# Fitting a minibinder to biotin carboxyl carrier protein

A protein surface that mixes greasy and charged side chains poses two problems at once. A binder has to cover the nonpolar atoms closely enough to displace water, while leaving each polar group either solvated or paired with a partner. The site considered here, on the bacterial biotin carboxyl carrier protein of acetyl-CoA carboxylase, is such a surface, with isoleucine, methionine and tyrosine lying among polar and charged neighbors on strands and loops.

The target sequence, which may be a single domain of the protein: MSAERADGLVAIEAAVTSVFYRRPSPGDPPFVEEGSQVNEDSVVCLLEIMKCFRSVPAAVKGKVVKIVAQNENYVKKGDVLMLIRPEK

The starting design, a helical minibinder of 64 residues: SFSARERKLFKMIVEELRELARENGLNEEKLREFFRENAGEALYAFLKEEGFEELAEVYKRVMQ

In silico complex, binder last:
Amino acid sequence: MSAERADGLVAIEAAVTSVFYRRPSPGDPPFVEEGSQVNEDSVVCLLEIMKCFRSVPAAVKGKVVKIVAQNENYVKKGDVLMLIRPEK
Amino acid sequence: SFSARERKLFKMIVEELRELARENGLNEEKLREFFRENAGEALYAFLKEEGFEELAEVYKRVMQ
Repeated sequence: MSAERADGLVAIEAAVTSVFYRRPSPGDPPFVEEGSQVNEDSVVCLLEIMKCFRSVPAAVKGKVVKIVAQNENYVKKGDVLMLIRPEK
Repeated sequence: SFSARERKLFKMIVEELRELARENGLNEEKLREFFRENAGEALYAFLKEEGFEELAEVYKRVMQ
């Protein structure tokens, strides 16, 4: 879930209370880093409840500015996961 | 049984369930959607194991 902010950045928010993962598996590189370019369909993280993983798309074209959530930490529904600067 | 990590996650989810029920009373559609989105069968097992019997009965009523 994404939401526009007053500063023009788009916040990617947790759709469900879950565990946040930056990478597909422990041996893989992260889906994105700060500075990464993304498209609407780019997977940026996983959210997990009880071994059921959801891929989260960026949903906008742009550049990842900040990754707010911490890998393998709990997130609550509505928490900001990361901030994206949308492409003009 | 659930790991400590899983219990902590489900305790957070139980608080959301309580808030939903408080805000909406017994709205079966919203409760059903909540259980679907939050690993309903596993959540039900957690509710039973941890003694949240009233919430476990809500699950049975809406998910049948």

All structures and binding outcomes described here were predicted by computer, and none came from an assay.

In the starting model, the binder's first helix supplied most of the interface, running past target residues M50, I49, Y74 and T17. Binder residues 37, 39 and 42 formed a smaller patch beside it. Each mutant was made from the running best, initially the starting design, and compared with it.

## Helix 1 and the loops around it

The first mutant combined R to A at position 5 with A to G at position 39, and predicted affinity decreased sharply. Binder R5, in helix 1, had made a backbone hydrogen bond with target Y74, while binder A39, in a loop, had rested against target I49. The mutant could not be placed reliably on the target. Both swaps removed side-chain atoms, and glycine may also have loosened the loop, but their effects could not be separated.

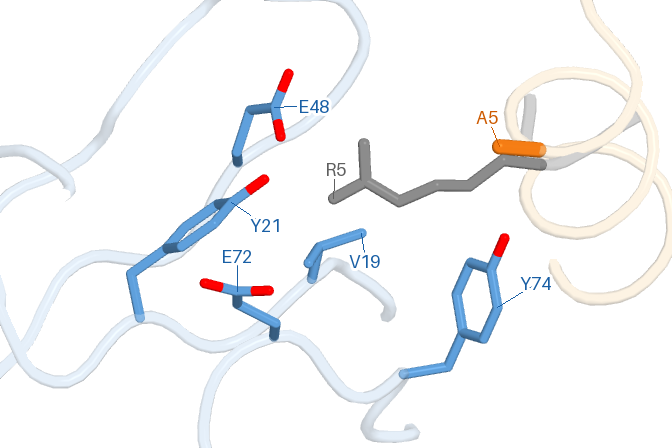
R to A at position 5, with the old side chain in gray, the new one in orange, and target V19, Y21, E48, E72 and Y74 in blue. The close-ups each come from a single predicted structure, whose polar contacts are dashed; the text goes by what most predictions agree on, which may be fewer bonds.

Swapping R to K at position 7 left predicted binding essentially unchanged. Neither side chain made a lasting contact with the target from this spot on helix 1, and both were positively charged, which probably explained the indifference. The binder kept R7.

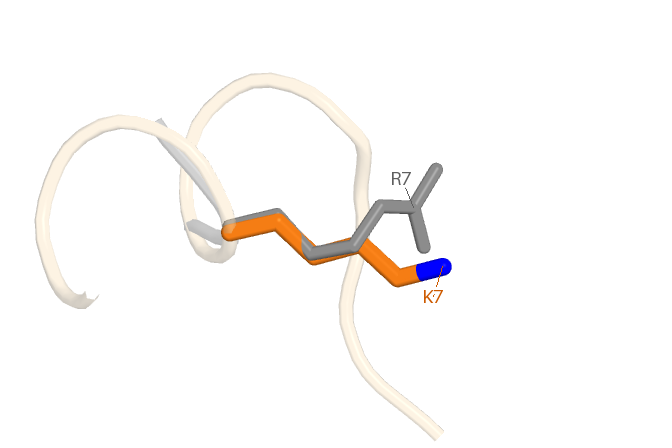
R to K at position 7, with no target residue near enough to be drawn.

With F to S at position 2 and E to Q at position 16, the modelled interaction got much weaker. Binder F2, in the loop before helix 1, had covered target M50, and binder E16, along the helix, had hydrogen-bonded to target T17. No dependable bound structure emerged. Serine offers little nonpolar surface and glutamine lacks glutamate's charge, so either swap could have been responsible.

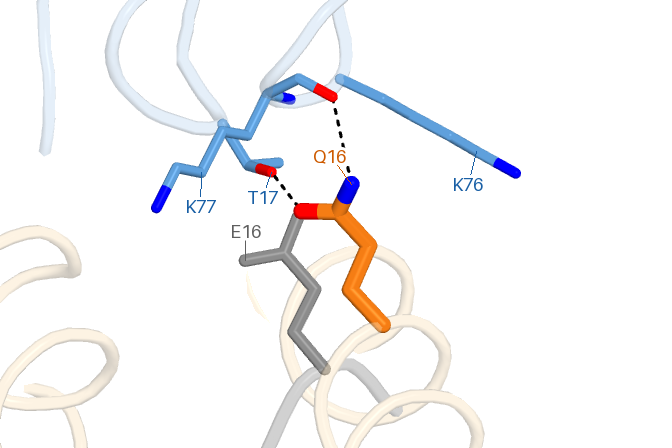
E to Q at position 16, beside target T17, K76 and K77.

On its own, M to Y at position 12 was predicted to impair binding severely. From the middle of helix 1, binder M12 had nestled among target T17, Y74 and K76. The tyrosine mutant's placement was uncertain, but a broad, rigid ring may have been unable to follow a contour that flexible methionine could.

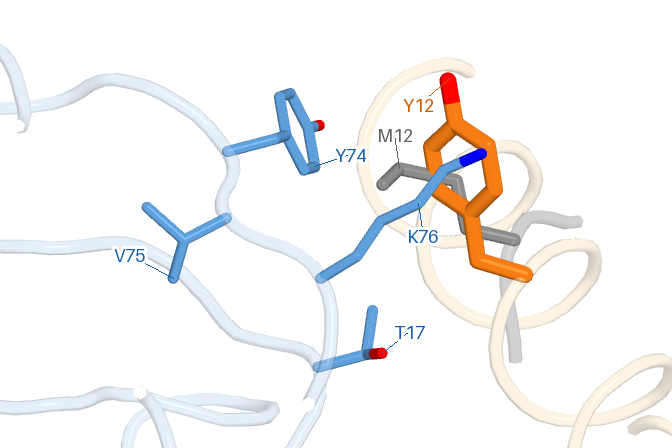
M to Y at position 12, with target T17, Y74, V75 and K76.

Pairing M to Q at position 12 with E to Y at position 37 brought a large decrease in predicted affinity, and no trustworthy complex. Glutamine put a polar amide where methionine had packed. Binder E37, in helix 2, had made a backbone hydrogen bond with target R54, and tyrosine removed a negative charge near that arginine. Either cost was plausible, and the starting design remained the running best.

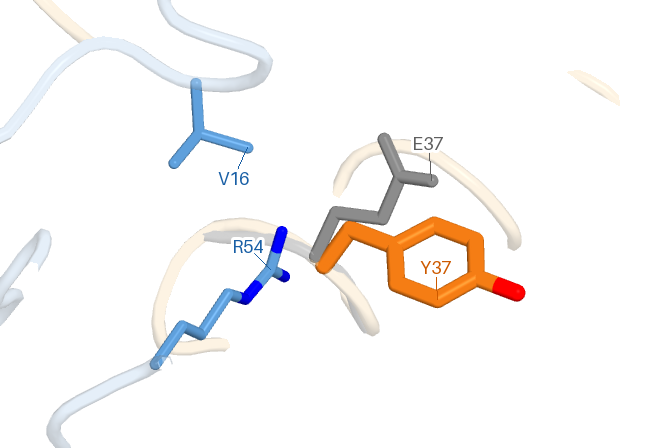
E to Y at position 37 near target V16 and R54, with the mutant overlaid on the earlier design's pose.

## The nonpolar patch around target I49 and M50

The modelled interaction got weaker with L to V at position 9. Binder L9 had occupied a central spot on helix 1, touching target T17, S18, I49 and Y74. The new contacts could not be established. Valine is shorter and less suited to a helix, so it may have fallen short of that surface or unsettled the backbone.

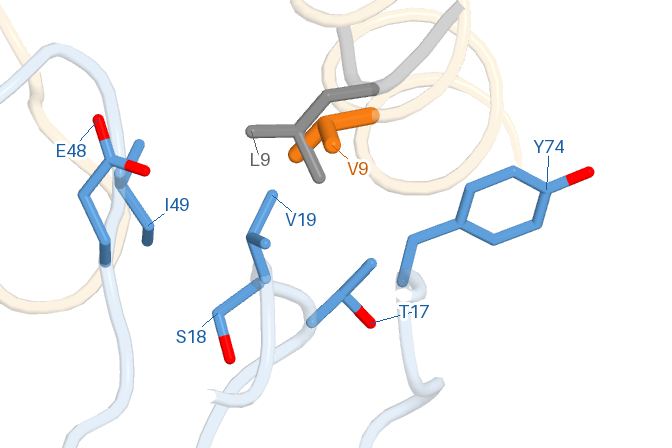
L to V at position 9, with target residues including T17, S18, I49 and Y74.

Next came F to I at position 2, which was predicted to impair binding and left the binder's position unclear. Isoleucine preserved the nonpolar character of the residue that had lain against target M50, so greasiness alone seemed insufficient. Aromatic rings often pair favorably with methionine sulfur, which may have been phenylalanine's advantage.

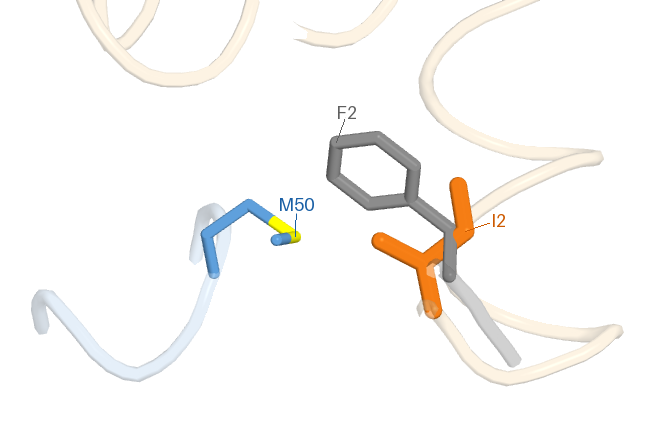
F to I at position 2, next to target M50.

Predicted affinity decreased steeply when F to L at position 10 accompanied A to D at position 42. Binder F10 in helix 1 and A42 in helix 3 had both touched target M50, and the mutant had no well-defined binding mode. A carboxylate beside methionine could lose water without gaining a partner, which made aspartate a suspect, although it was never tested alone.

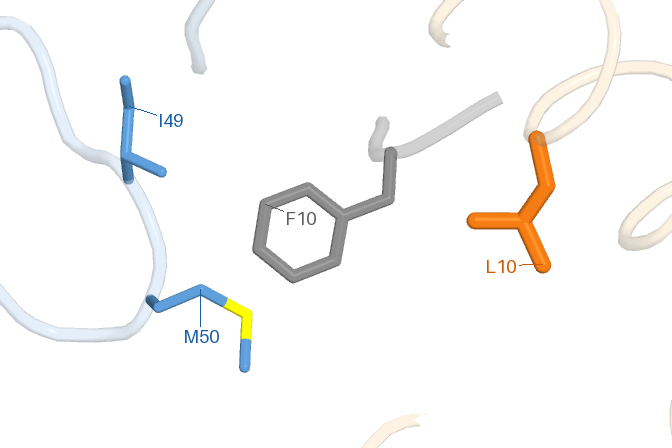
F to L at position 10 near target I49 and M50, with the mutant superimposed on the earlier design's pose.

A mutant carrying E to Q at position 16 and A to W at position 39 had a far weaker modelled interaction. It neutralized the binder's hydrogen-bond partner for target T17 and put a bulky ring where a methyl group had met target I49. Without a reliable structure, lost charge and crowding both remained possible causes.

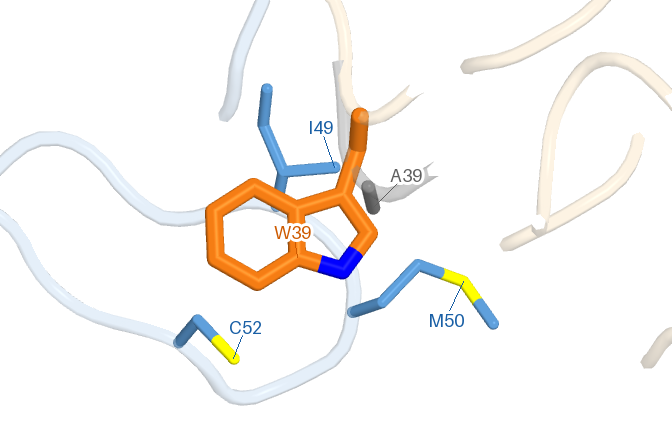
A to W at position 39, with target I49, M50 and C52.

Changing L to M at position 9 greatly decreased predicted affinity. No clear arrangement replaced leucine's contacts with target T17, S18, I49 and Y74. Since both shorter valine and longer, unbranched methionine fared worse, this spot appeared to favor leucine's particular shape.

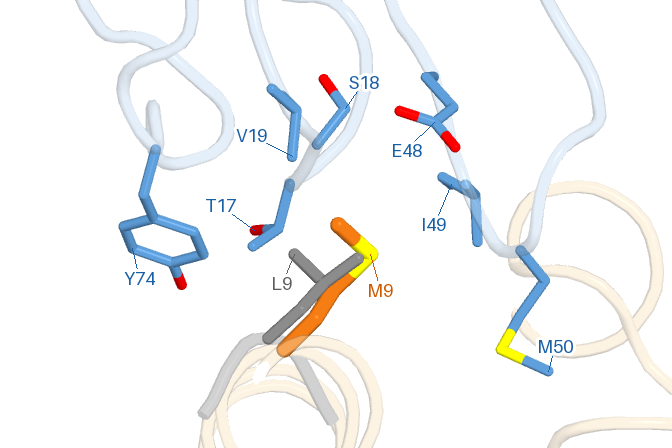
L to M at position 9, with target residues including T17, S18, I49, M50 and Y74.

Changing A to Q at position 39 greatly increased predicted affinity. Alanine had touched only target I49, whereas glutamine reached target C52 as well, perhaps because a long, slender side chain could extend from the loop without crowding. Elsewhere, binder E6 gained a salt bridge with target K51 and binder A42 lost its contact with target M50, suggesting a small shift in seating. This mutant became the running best, and Q39 was carried forward.

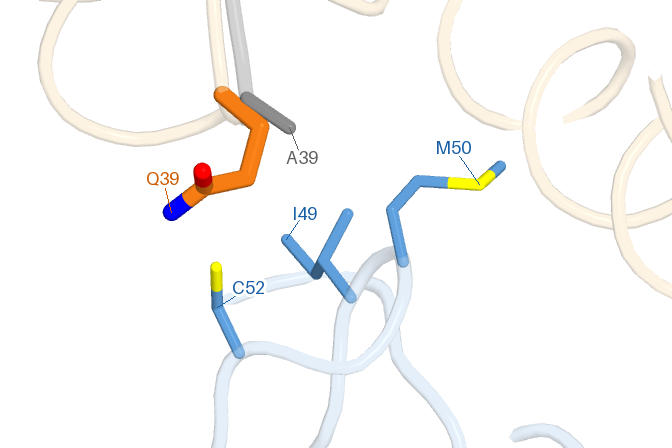
A to Q at position 39, with target I49, M50 and C52.

## Along helix 1, near target T17 and K76

The swap of M to E at position 12 made the modelled interaction much weaker. Methionine had lain against target T17, Y74 and K76, and although an acid might have paired with that lysine, no convincing complex formed. Together with the tyrosine and glutamine mutants, this suggested a need for flexible, nonpolar packing. A lysine offers a hydrocarbon stem as well as a charged tip.

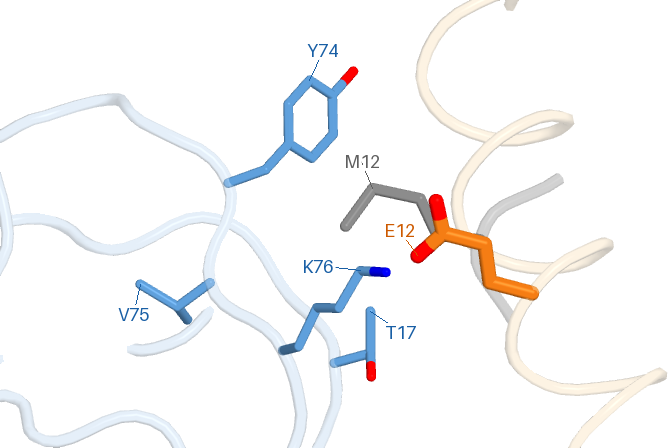
M to E at position 12, with target T17, Y74, V75 and K76.

E to N at position 16 was predicted to impair binding heavily. Glutamate had hydrogen-bonded to target T17, while the asparagine mutant could not be positioned with any certainty. Asparagine can form hydrogen bonds too, but it is both shorter and neutral, and this mutant alone could not show which difference mattered.

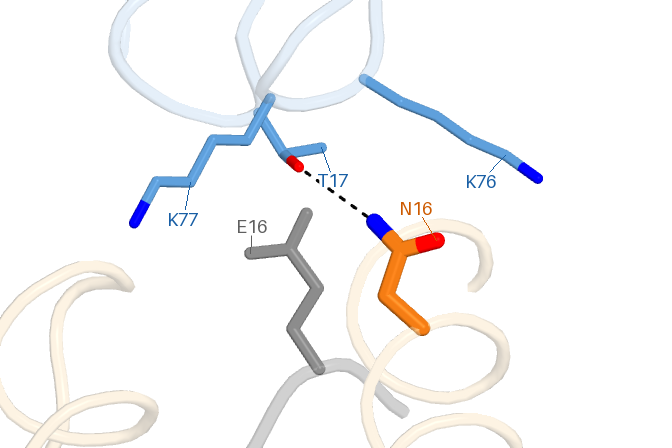
E to N at position 16, beside target T17, K76 and K77.

With F to L at position 10 and E to D at position 16, the modelled interaction got stronger. In the running best, binder F10 had touched target I49 and M50, and leucine retained only M50. Binder D16 kept the hydrogen bond to target T17 and added a salt bridge with target K76. Binder E37 also regained the backbone hydrogen bond with target R54 seen in the starting design.

The new salt bridge was a plausible source of the gain, though neither swap was tested alone. Because aspartate is about the size of asparagine, the asparagine mutant had more likely suffered from lost charge than from lost length. Both L10 and D16 joined the running best.

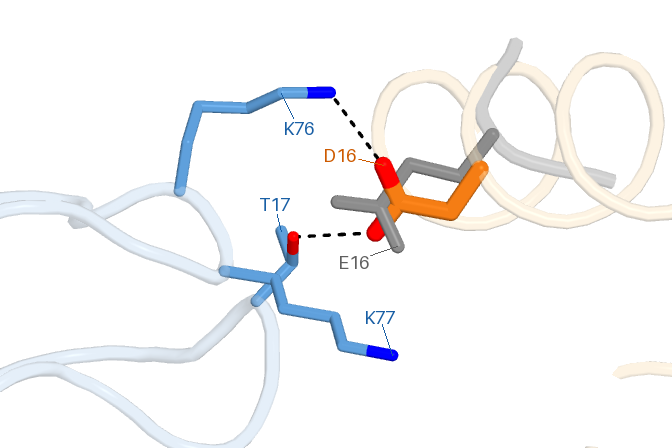
E to D at position 16, beside target T17, K76 and K77.

A large decrease in predicted affinity followed D to F at position 16. The mutant's binding mode was unresolved, but a phenyl ring could supply neither the hydrogen bond to target T17 nor the salt bridge with target K76. That fitted a preference for an acid here, and D16 stayed.

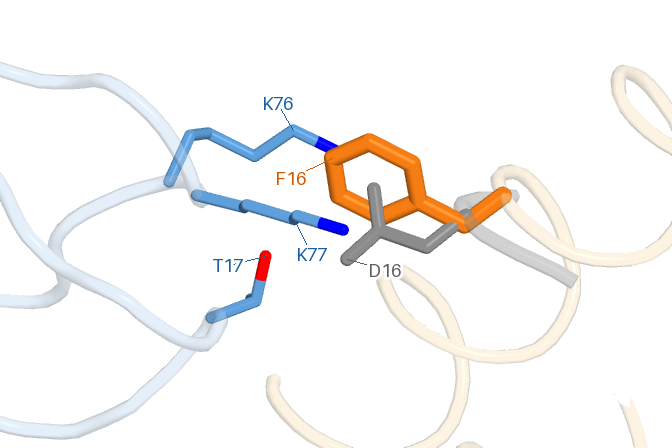
D to F at position 16 near target T17, K76 and K77, with the mutant overlaid on the earlier design's pose.

A to I at position 21 was predicted to improve binding. Neither residue, farther along helix 1, touched the target consistently, so the contacts did not explain the result. The larger side chain may have firmed up the binder's own packing. The swap was kept.

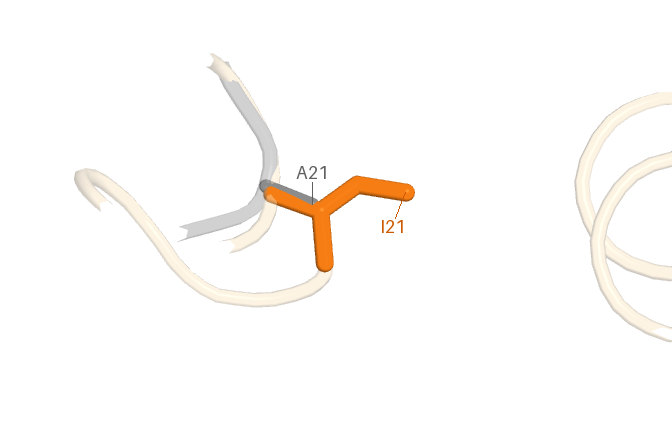
A to I at position 21, with no target residue near enough to be drawn.

## The interface as a whole

The best design overall carried F to L at position 10, E to D at position 16, A to I at position 21 and A to Q at position 39. Its predicted binding was far stronger than the starting design's, and its interface was modelled with confidence.

Its sequence: SFSARERKLLKMIVEDLRELIRENGLNEEKLREFFRENQGEALYAFLKEEGFEELAEVYKRVMQ

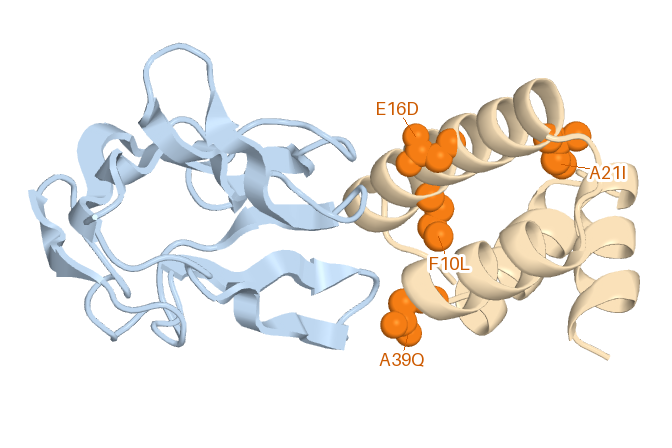
The final complex, with the target in pale blue, the binder in pale orange and the side chains that differ from the start as orange spheres.

The predictions favored a closely fitted nonpolar center, with binder L9, M12 and I13 covering the surface around target T17, I49 and Y74. Leucine was preferred at position 9 and methionine at position 12. Target M50 was surrounded by binder F2, E6, L10 and A42, with an aromatic ring favored at position 2 but not required at position 10.

Around that center, the predictions favored an acid at binder position 16 facing target T17 and K76, aspartate in the best design, and glutamine at position 39 reaching target I49 and C52. Binder R5 and K8 lay against target Y74, R5 also hydrogen-bonded to the backbone of target E72, and binder E37 formed a salt bridge with target R54, though none of these three was tested alone. Away from the contacts, isoleucine was preferred to alanine at position 21.

The clearest things to avoid, by these predictions, were isoleucine at position 2, valine or methionine at 9, tyrosine or glutamate at 12, and an uncharged residue at 16. Glycine or tryptophan at 39 and aspartate at 42 were also suspect, but only on the evidence of double mutants.